# Tuning an antibody against NusB

The target is the transcription antitermination protein NusB from Gammaproteobacteria: MNASNGLNPAARRKARRFALQGLYEWQLSGNPPWEIEARYRVENAMHKVDLDYFHDLLHGVPPESDALDALFTPHLDRDFAALDPVELATLRIGTFELKHRVDVPMRVVINEGIELAKTFGASESHKYINSILDQLARTLRPHELS

The starting antibody Fv, with its heavy (H:) and light (L:) chains each numbered sequentially, is: VH: EVQLVESGGGLIQPGGSLRLSCAASGFTLSDYFMSWVRQAPGKGLEWVSVILGSGYTNYADSVKGRFTISRDNSKNTLYLQMSSLRAEDTAVYYCARSERVAFAYWGQGTMVTVSS VL: DIQMTQSPFTLSASVGDRVTITCRASQSIIILLNWYQQKPGKAPKLLIYAADKLQSGVPSRFSGSESGTDFTLTISSLQPEDFATYYCQQDLRYPYTFGQGTKVEIK

The two are predicted to dock like this:
Amino acid sequence: MNASNGLNPAARRKARRFALQGLYEWQLSGNPPWEIEARYRVENAMHKVDLDYFHDLLHGVPPESDALDALFTPHLDRDFAALDPVELATLRIGTFELKHRVDVPMRVVINEGIELAKTFGASESHKYINSILDQLARTLRPHELS
Amino acid sequence: EVQLVESGGGLIQPGGSLRLSCAASGFTLSDYFMSWVRQAPGKGLEWVSVILGSGYTNYADSVKGRFTISRDNSKNTLYLQMSSLRAEDTAVYYCARSERVAFAYWGQGTMVTVSS
Amino acid sequence: DIQMTQSPFTLSASVGDRVTITCRASQSIIILLNWYQQKPGKAPKLLIYAADKLQSGVPSRFSGSESGTDFTLTISSLQPEDFATYYCQQDLRYPYTFGQGTKVEIK
């Protein structure tokens, strides 16, 4: 279902939520993105999901994950190996969006990362995600700083 | 084996239009980020445009509003529609596939000359 | 935009020489720096990605390193097929930008 005015933030938010779950699965199992997407489309009601955006995140993050990790790792307060898998997937999504989806304002990327962490992460994960993505946005979106 | 073959270059007058094609084989275009990169004679490389697996696009400021990157998945072919061409658009145009964070595969290029 | 400044523009060397080419980014690009080789009339060829990772099929005499915003391509023992122009490229953020090139010539 497409919104009459083009962008559908609710459909994109759903896309991020499914992408987080798909990337969490990929991180733990190594199941390929095409298999995860095919199964998700069978197992879930996805007619209100921005499927192109879901595809972009689920398929775009894994091949680039080493580079995405290198971008946010300098801002971590702990060893990379100590990251919770939900936090890892959230950071990978946010970093991918900051780098590649210039149509999405950095404040939206950061806010949506916080919401993913609130929905799926531990009680304080959203504060940690906010700190990391805010610092990273200074490097990836210098023209959006005000 | 991965192959990228550009075509559609030629001589065109300023203000004219031209469509470049890049036929891909050995892989599915929509699974990768695809770019156009150009090189003016005797000059360095300049990134022109990218299309992501989702179909999201981005452009260099020098071509924004004049060039359109697109693809036809049924033909596994990437396109660059160029309009309002200028002398400074004269270059060899390469299509390139991103592997990770780099352009790992390139076509051989097609020459576009914009001259009166 | 992130400017990439290569040094030197031209380098004369003999077979067997150790060759070093530098590239400086106008701002931090972390490790998102790639190196390409281009021979006359040919497409560029990826040598190094992510500052120091060797692309498959590229000889081990090529290596990359970084220190802050300074990036280095090293050829440990120059071979006849290595006479070419070398470009660095950042892919931190759009627009992606290349250095102006370093031509390596026979001495």

Every structure here, and every verdict on whether binding rises, falls or holds, comes from computation rather than measurement.

## 1. What does L:Asp91Leu do?

L:Asp91, in CDR-L3, hydrogen-bonds through its backbone to the target's Lys99. The mutant ranks far worse than the starting design, which remains the baseline. No reliable binding pose emerges. Leucine has the same backbone, so the side chain is the likely issue: aspartate may support the loop's shape or complement the nearby lysine's charge.

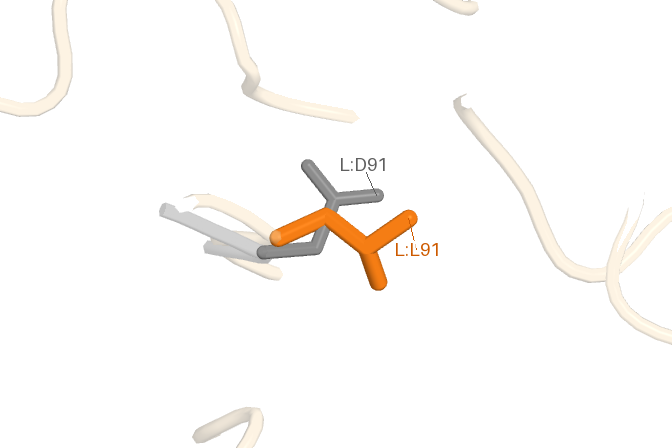
L:Asp91Leu is overlaid on the baseline pose, with the old side chain gray and the new one orange; target residues, blue in these close-ups, are too distant to appear. These views use one predicted model apiece and draw its polar contacts as dashes; a bond that most other predictions lack is treated as absent in the text.

## 2. How does H:Tyr56Val fare?

H:Tyr56, in CDR-H2, rests against NusB's Arg101 and Asp103. Valine underperforms in silico and is dropped. It still touches both residues, while H:Asp31 gains a hydrogen bond to the target's His55 and H:Leu52 reaches its His100. A small branched side chain probably covers this polar loop less well than a broad ring.

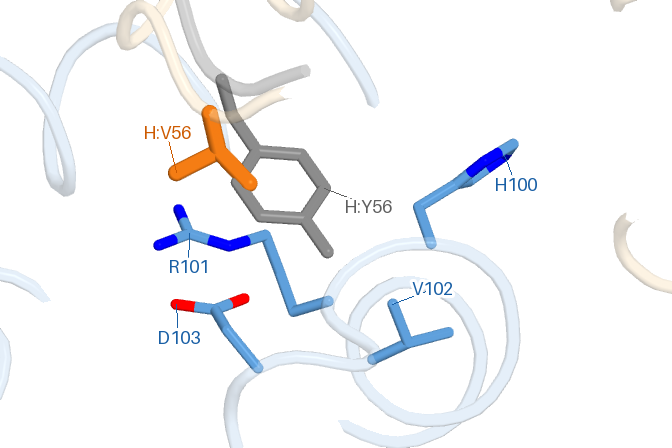
H:Tyr56Val is shown with target residues His100 through Asp103.

## 3. What follows from L:Ser28Asp/L:Tyr96Pro?

L:Ser28, in CDR-L1, has no lasting contact with NusB, and L:Tyr96, in CDR-L3, only grazes its Lys99 and His100. The mutant ranks about level with the baseline and is not adopted. Neither new residue holds a contact, though L:Asp91 gains a salt bridge to the target's Lys99. Both positions seem peripheral in this pose.

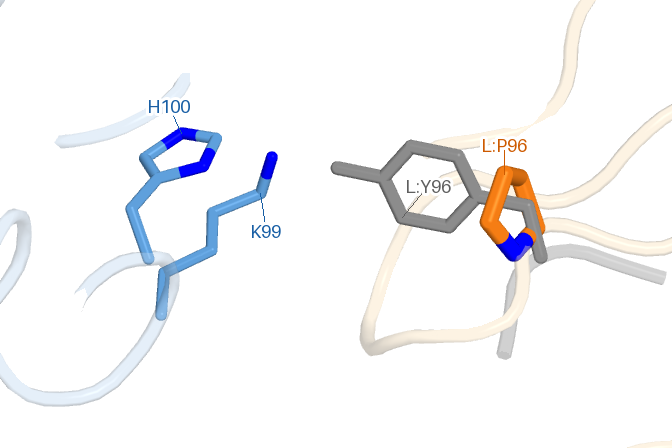
L:Tyr96Pro appears beside NusB's Lys99 and His100.

## 4. How does L:Leu32Phe/L:Asp91Leu compare?

This pairs the first substitution with a change at L:Leu32, a CDR-L1 residue lying against the target's Leu71. It underperforms by a wide margin in silico, and the baseline stands. The complex has no dependable pose. Since L:Asp91Leu does that alone, we learn little about the phenylalanine.

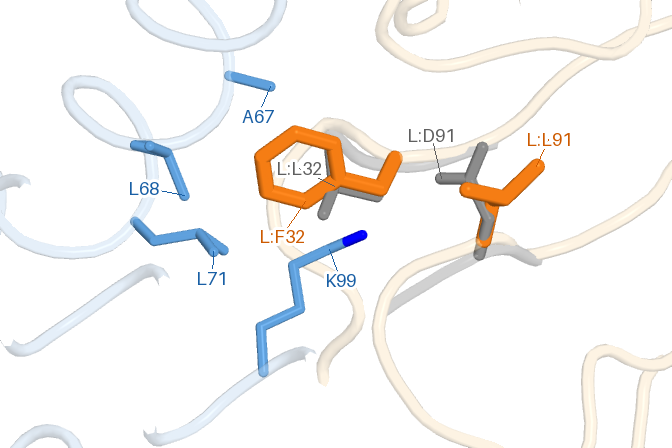
L:Leu32Phe/L:Asp91Leu is overlaid on the baseline pose near target residues Ala67, Leu68, Leu71 and Lys99.

## 5. What about H:Tyr56Gly/L:Ser28Gly?

H:Tyr56 covers NusB's Arg101 and Asp103, while L:Ser28 makes no stable contact. The double glycine mutant ranks much worse and is discarded. Its placement on the target is uncertain. Losing the ring is the likelier cause, given the valine result, but either glycine could also loosen its loop.

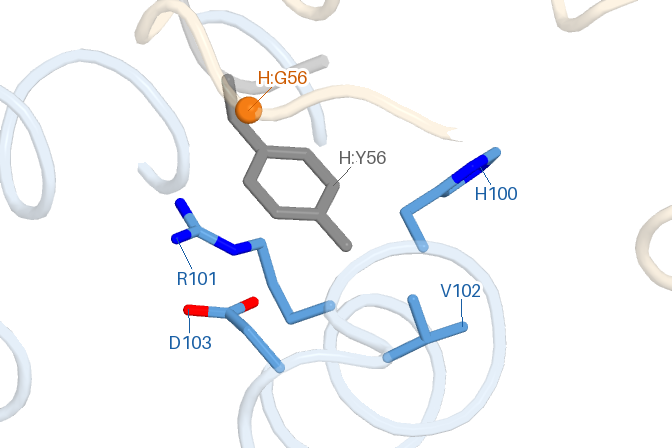
H:Tyr56Gly is shown against the target's His100, Arg101, Val102 and Asp103.

## 6. Where does H:Phe33Met/H:Leu52Val land?

H:Phe33, in CDR-H1, sits against the target's Phe96 and His100, and H:Leu52, in CDR-H2, meets its Asp56. This mutant ranks far below the baseline, so neither substitution stays. No convincing pose is found. Methionine gives up a ring beside two target rings and valine shortens the reach of CDR-H2; either might be responsible.

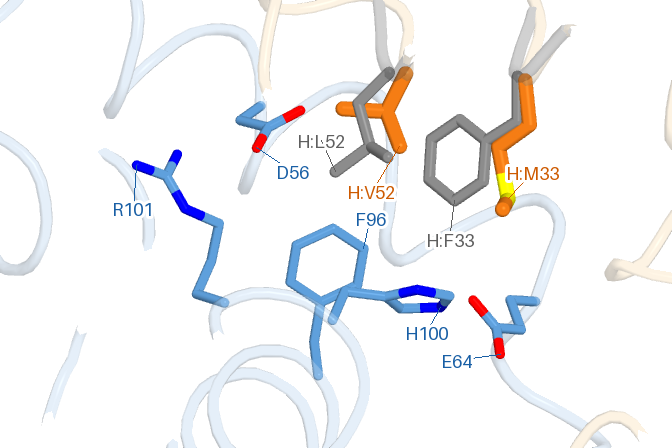
H:Phe33Met/H:Leu52Val is overlaid on the baseline pose with target residues Asp56, Glu64, Phe96, His100 and Arg101.

## 7. What comes of H:Ser54Phe/L:Ile31Phe?

H:Ser54, in CDR-H2, touches NusB's Asp52 and Asp56 and hydrogen-bonds to the latter. L:Ile31, in CDR-L1, contacts its Ala70. In silico, the pair underperforms badly and is set aside. The model cannot place the antibody with confidence. A bulky ring may not fit at one or both sites.

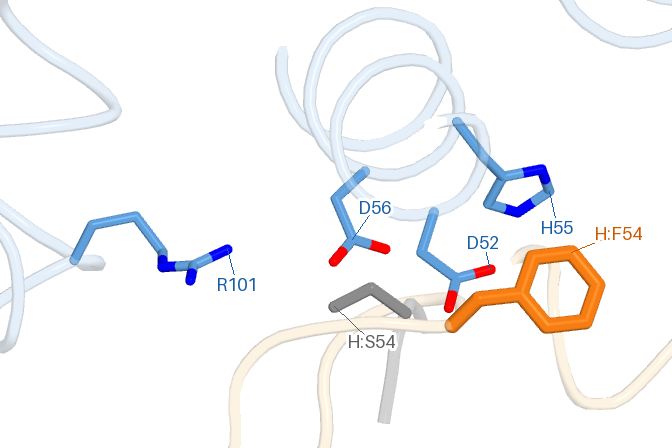
H:Ser54Phe appears with the target's Asp52, His55, Asp56 and Arg101.

## 8. What happens with H:Leu52Tyr?

H:Leu52 presents a nonpolar side chain to the target's acidic Asp56. Tyrosine ranks better, and this mutant becomes the baseline. The new residue hydrogen-bonds to the backbone of NusB's His100. Elsewhere, L:Leu92 gains a backbone hydrogen bond to the target's Lys99, and H:Ser54 loses its packing against Asp56 there. The longer aromatic side chain plausibly helps by reaching the surface around His100.

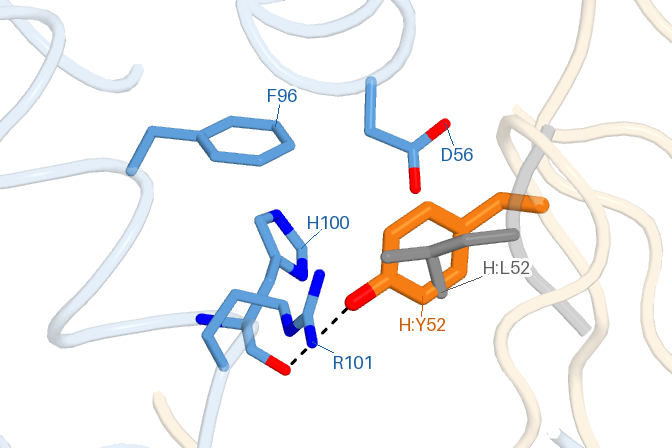
H:Leu52Tyr is shown among target residues Asp56, Phe96, His100 and Arg101.

## 9. How does L:Tyr94Trp rank?

L:Tyr94, in CDR-L3, both leans on and hydrogen-bonds to the target's His100. Tryptophan ranks far worse, so tyrosine stays. Both kinds of contact survive, which leaves the drop unexplained. The larger ring may simply fit less comfortably.

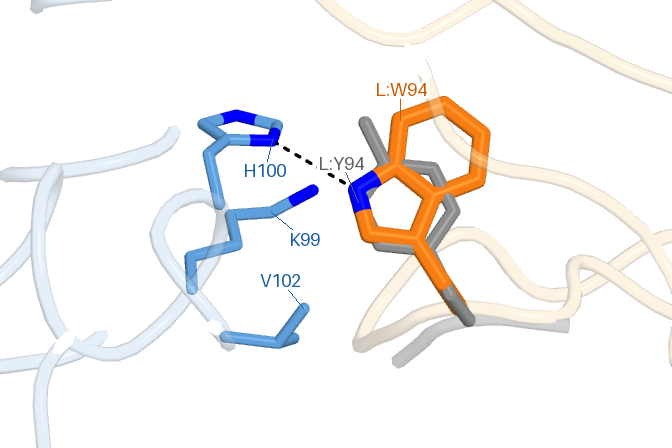
L:Tyr94Trp sits beside NusB's Lys99, His100 and Val102.

## 10. What is the effect of H:Ser54Leu/H:Thr57Arg?

In the current baseline, H:Ser54 touches NusB's Asp52 and hydrogen-bonds to its Asp56 through both backbone and side chain. H:Thr57, also in CDR-H2, brushes the target's Asn2. The mutant underperforms in silico and is not kept. Leucine retains the Asp52 contact and the backbone bond but loses the side-chain bond, and arginine finds no stable partner. Greasy bulk beside two aspartates may be the cost, though the substitutions are not tested separately.

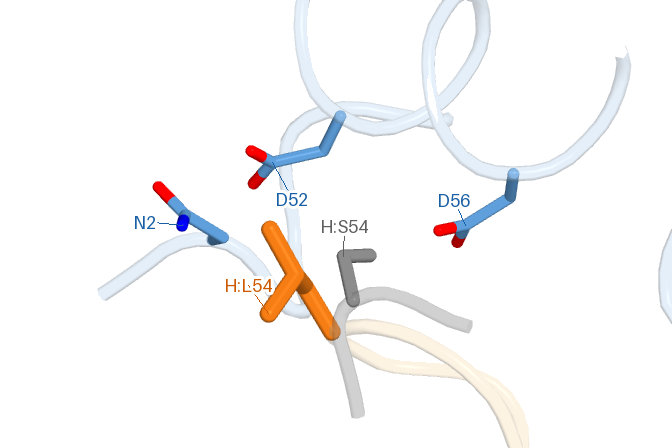
H:Ser54Leu is shown with the target's Asn2, Asp52 and Asp56.

## 11. What does H:Tyr52Phe/H:Ser54Ala bring?

Each substitution removes a hydroxyl: H:Tyr52 hydrogen-bonds to the backbone of NusB's His100, and H:Ser54 to its Asp56. The mutant outperforms the baseline in silico and takes its place. H:Phe52 lies against the target's His100 and Arg101, while H:Ala54 keeps the Asp52 contact and the backbone bond to Asp56. Neither can take sole credit, but the hydroxyls look dispensable. What seems to count is a ring at H:52 and, recalling the leucine and phenylalanine mutants, small size at H:54.

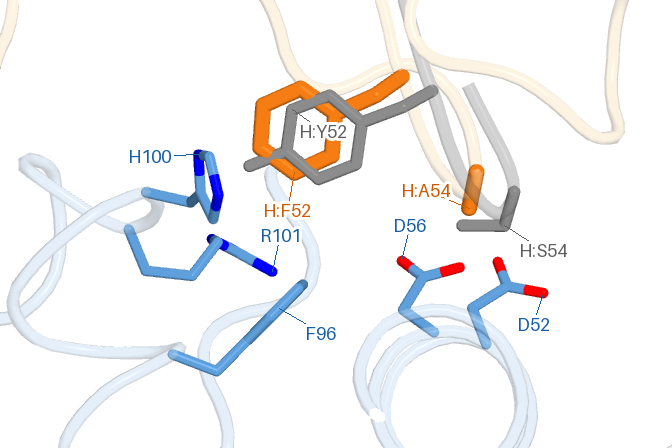
H:Tyr52Phe/H:Ser54Ala appears with target residues Asp52, Asp56, Phe96, His100 and Arg101.

## 12. How does L:Leu92Ala do?

L:Leu92, in CDR-L3, nestles against NusB's Thr139 and Leu140, and its backbone hydrogen-bonds to the target's Lys99. Alanine ranks worse, leaving the baseline unchanged. It only skims the target's Leu71, Lys99 and Leu140, and a hydrogen bond that L:Tyr96 has by now formed with Lys99 disappears. New contacts from L:Ile30 to NusB's Pro74 and from L:Leu32 to its Ala67 do not compensate. Leucine probably fills a hydrophobic space and steadies the loop.

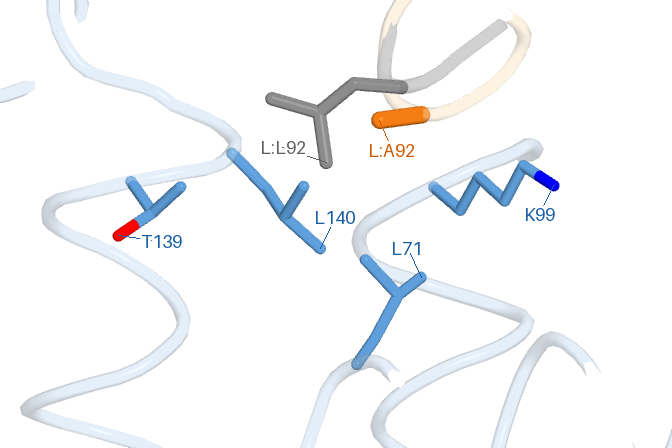
L:Leu92Ala is shown near the target's Leu71, Lys99, Thr139 and Leu140.

## 13. What changes with H:Val101Tyr?

H:Val101, in CDR-H3, touches the target's Glu64. The mutant underperforms in silico, and valine is retained. Tyrosine spreads across NusB's Glu64, Ala67, Leu68, Lys99 and His100, hydrogen-bonding to Glu64 through its backbone and also to His100. These added contacts do not explain the result, though the ring may crowd an already occupied site.

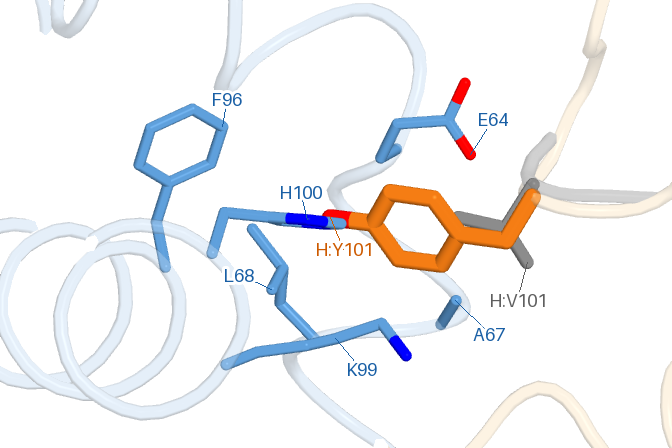
H:Val101Tyr appears among target residues Glu64, Ala67, Leu68, Phe96, Lys99 and His100.

## 14. Where does L:Ile30Thr/L:Arg93Ile fall?

L:Ile30, in CDR-L1, contacts NusB's Leu71. L:Arg93, in CDR-L3, lies along its Leu140 and Pro142 and hydrogen-bonds to the backbone of its Thr139. The pair ranks better and is carried forward. Threonine still meets Leu71, and isoleucine keeps Leu140 and Pro142 without the hydrogen bond. H:Tyr56 gains a hydrogen bond to the target's Asp103, while H:Phe52 lets go of its Arg101 and L:Ile31 of its Ala70. Isoleucine may suit the nonpolar patch better than a charged arginine, but threonine could also contribute.

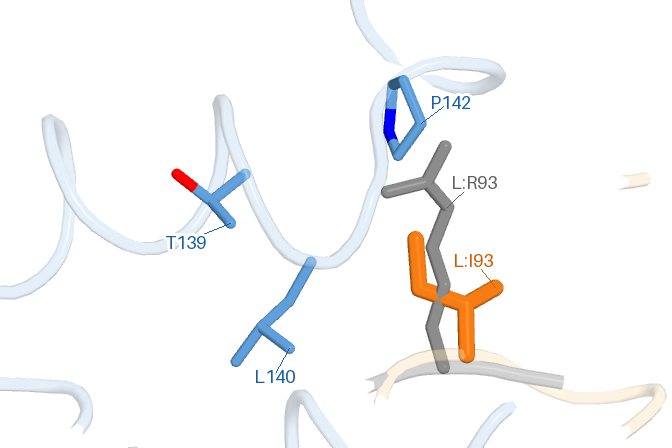
L:Arg93Ile is shown beside the target's Thr139, Leu140 and Pro142.

## What NusB wants from a binder

The best design carries H:Leu52Phe/H:Ser54Ala/L:Ile30Thr/L:Arg93Ile. It ranks far better than the start and has a confidently predicted interface.

Its sequence is: VH: EVQLVESGGGLIQPGGSLRLSCAASGFTLSDYFMSWVRQAPGKGLEWVSVIFGAGYTNYADSVKGRFTISRDNSKNTLYLQMSSLRAEDTAVYYCARSERVAFAYWGQGTMVTVSS VL: DIQMTQSPFTLSASVGDRVTITCRASQSITILLNWYQQKPGKAPKLLIYAADKLQSGVPSRFSGSESGTDFTLTISSLQPEDFATYYCQQDLIYPYTFGQGTKVEIK

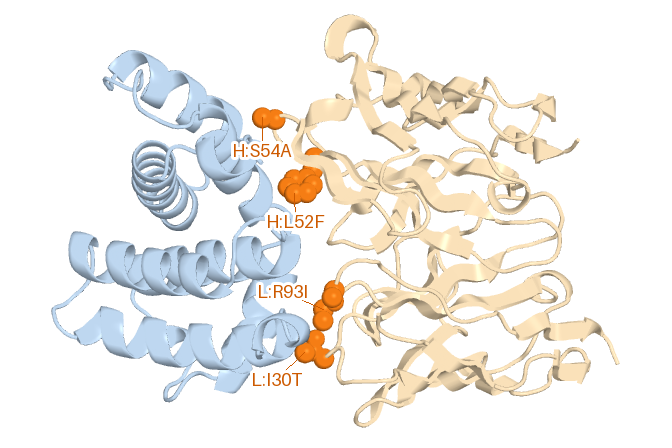
The final complex shows NusB in pale blue and the antibody in pale orange, with side chains that differ from the start as orange spheres.

The predictions favor aromatic rings around the target's Phe96 and His100. H:Phe33 and H:Phe52 contact both, and L:Tyr94 adds a hydrogen bond to His100. Another ring, H:Tyr56, covers NusB's Arg101 and Asp103.

In CDR-L3, they favor keeping L:Asp91, which joins L:Leu92 and L:Tyr96 in hydrogen-bonding to the target's Lys99. Aliphatic side chains at L:92 and L:93 appear to suit NusB's Leu140 and Pro142, while L:Thr30 and L:Leu32 cover its Leu71. Compact residues are preferred at H:54, beside the target's Asp52 and Asp56, and at H:101, beside its Glu64.

The predictions argue against leucine at L:91, tryptophan at L:94, tyrosine at H:101, and shrinking H:56 or L:92. Bulk at H:54 and replacing H:Phe33 also look risky, though both are tested only in double mutants. Extra contacts are no guarantee of stronger predicted binding, and a hydrogen bond can be given up when the replacement fits the surface.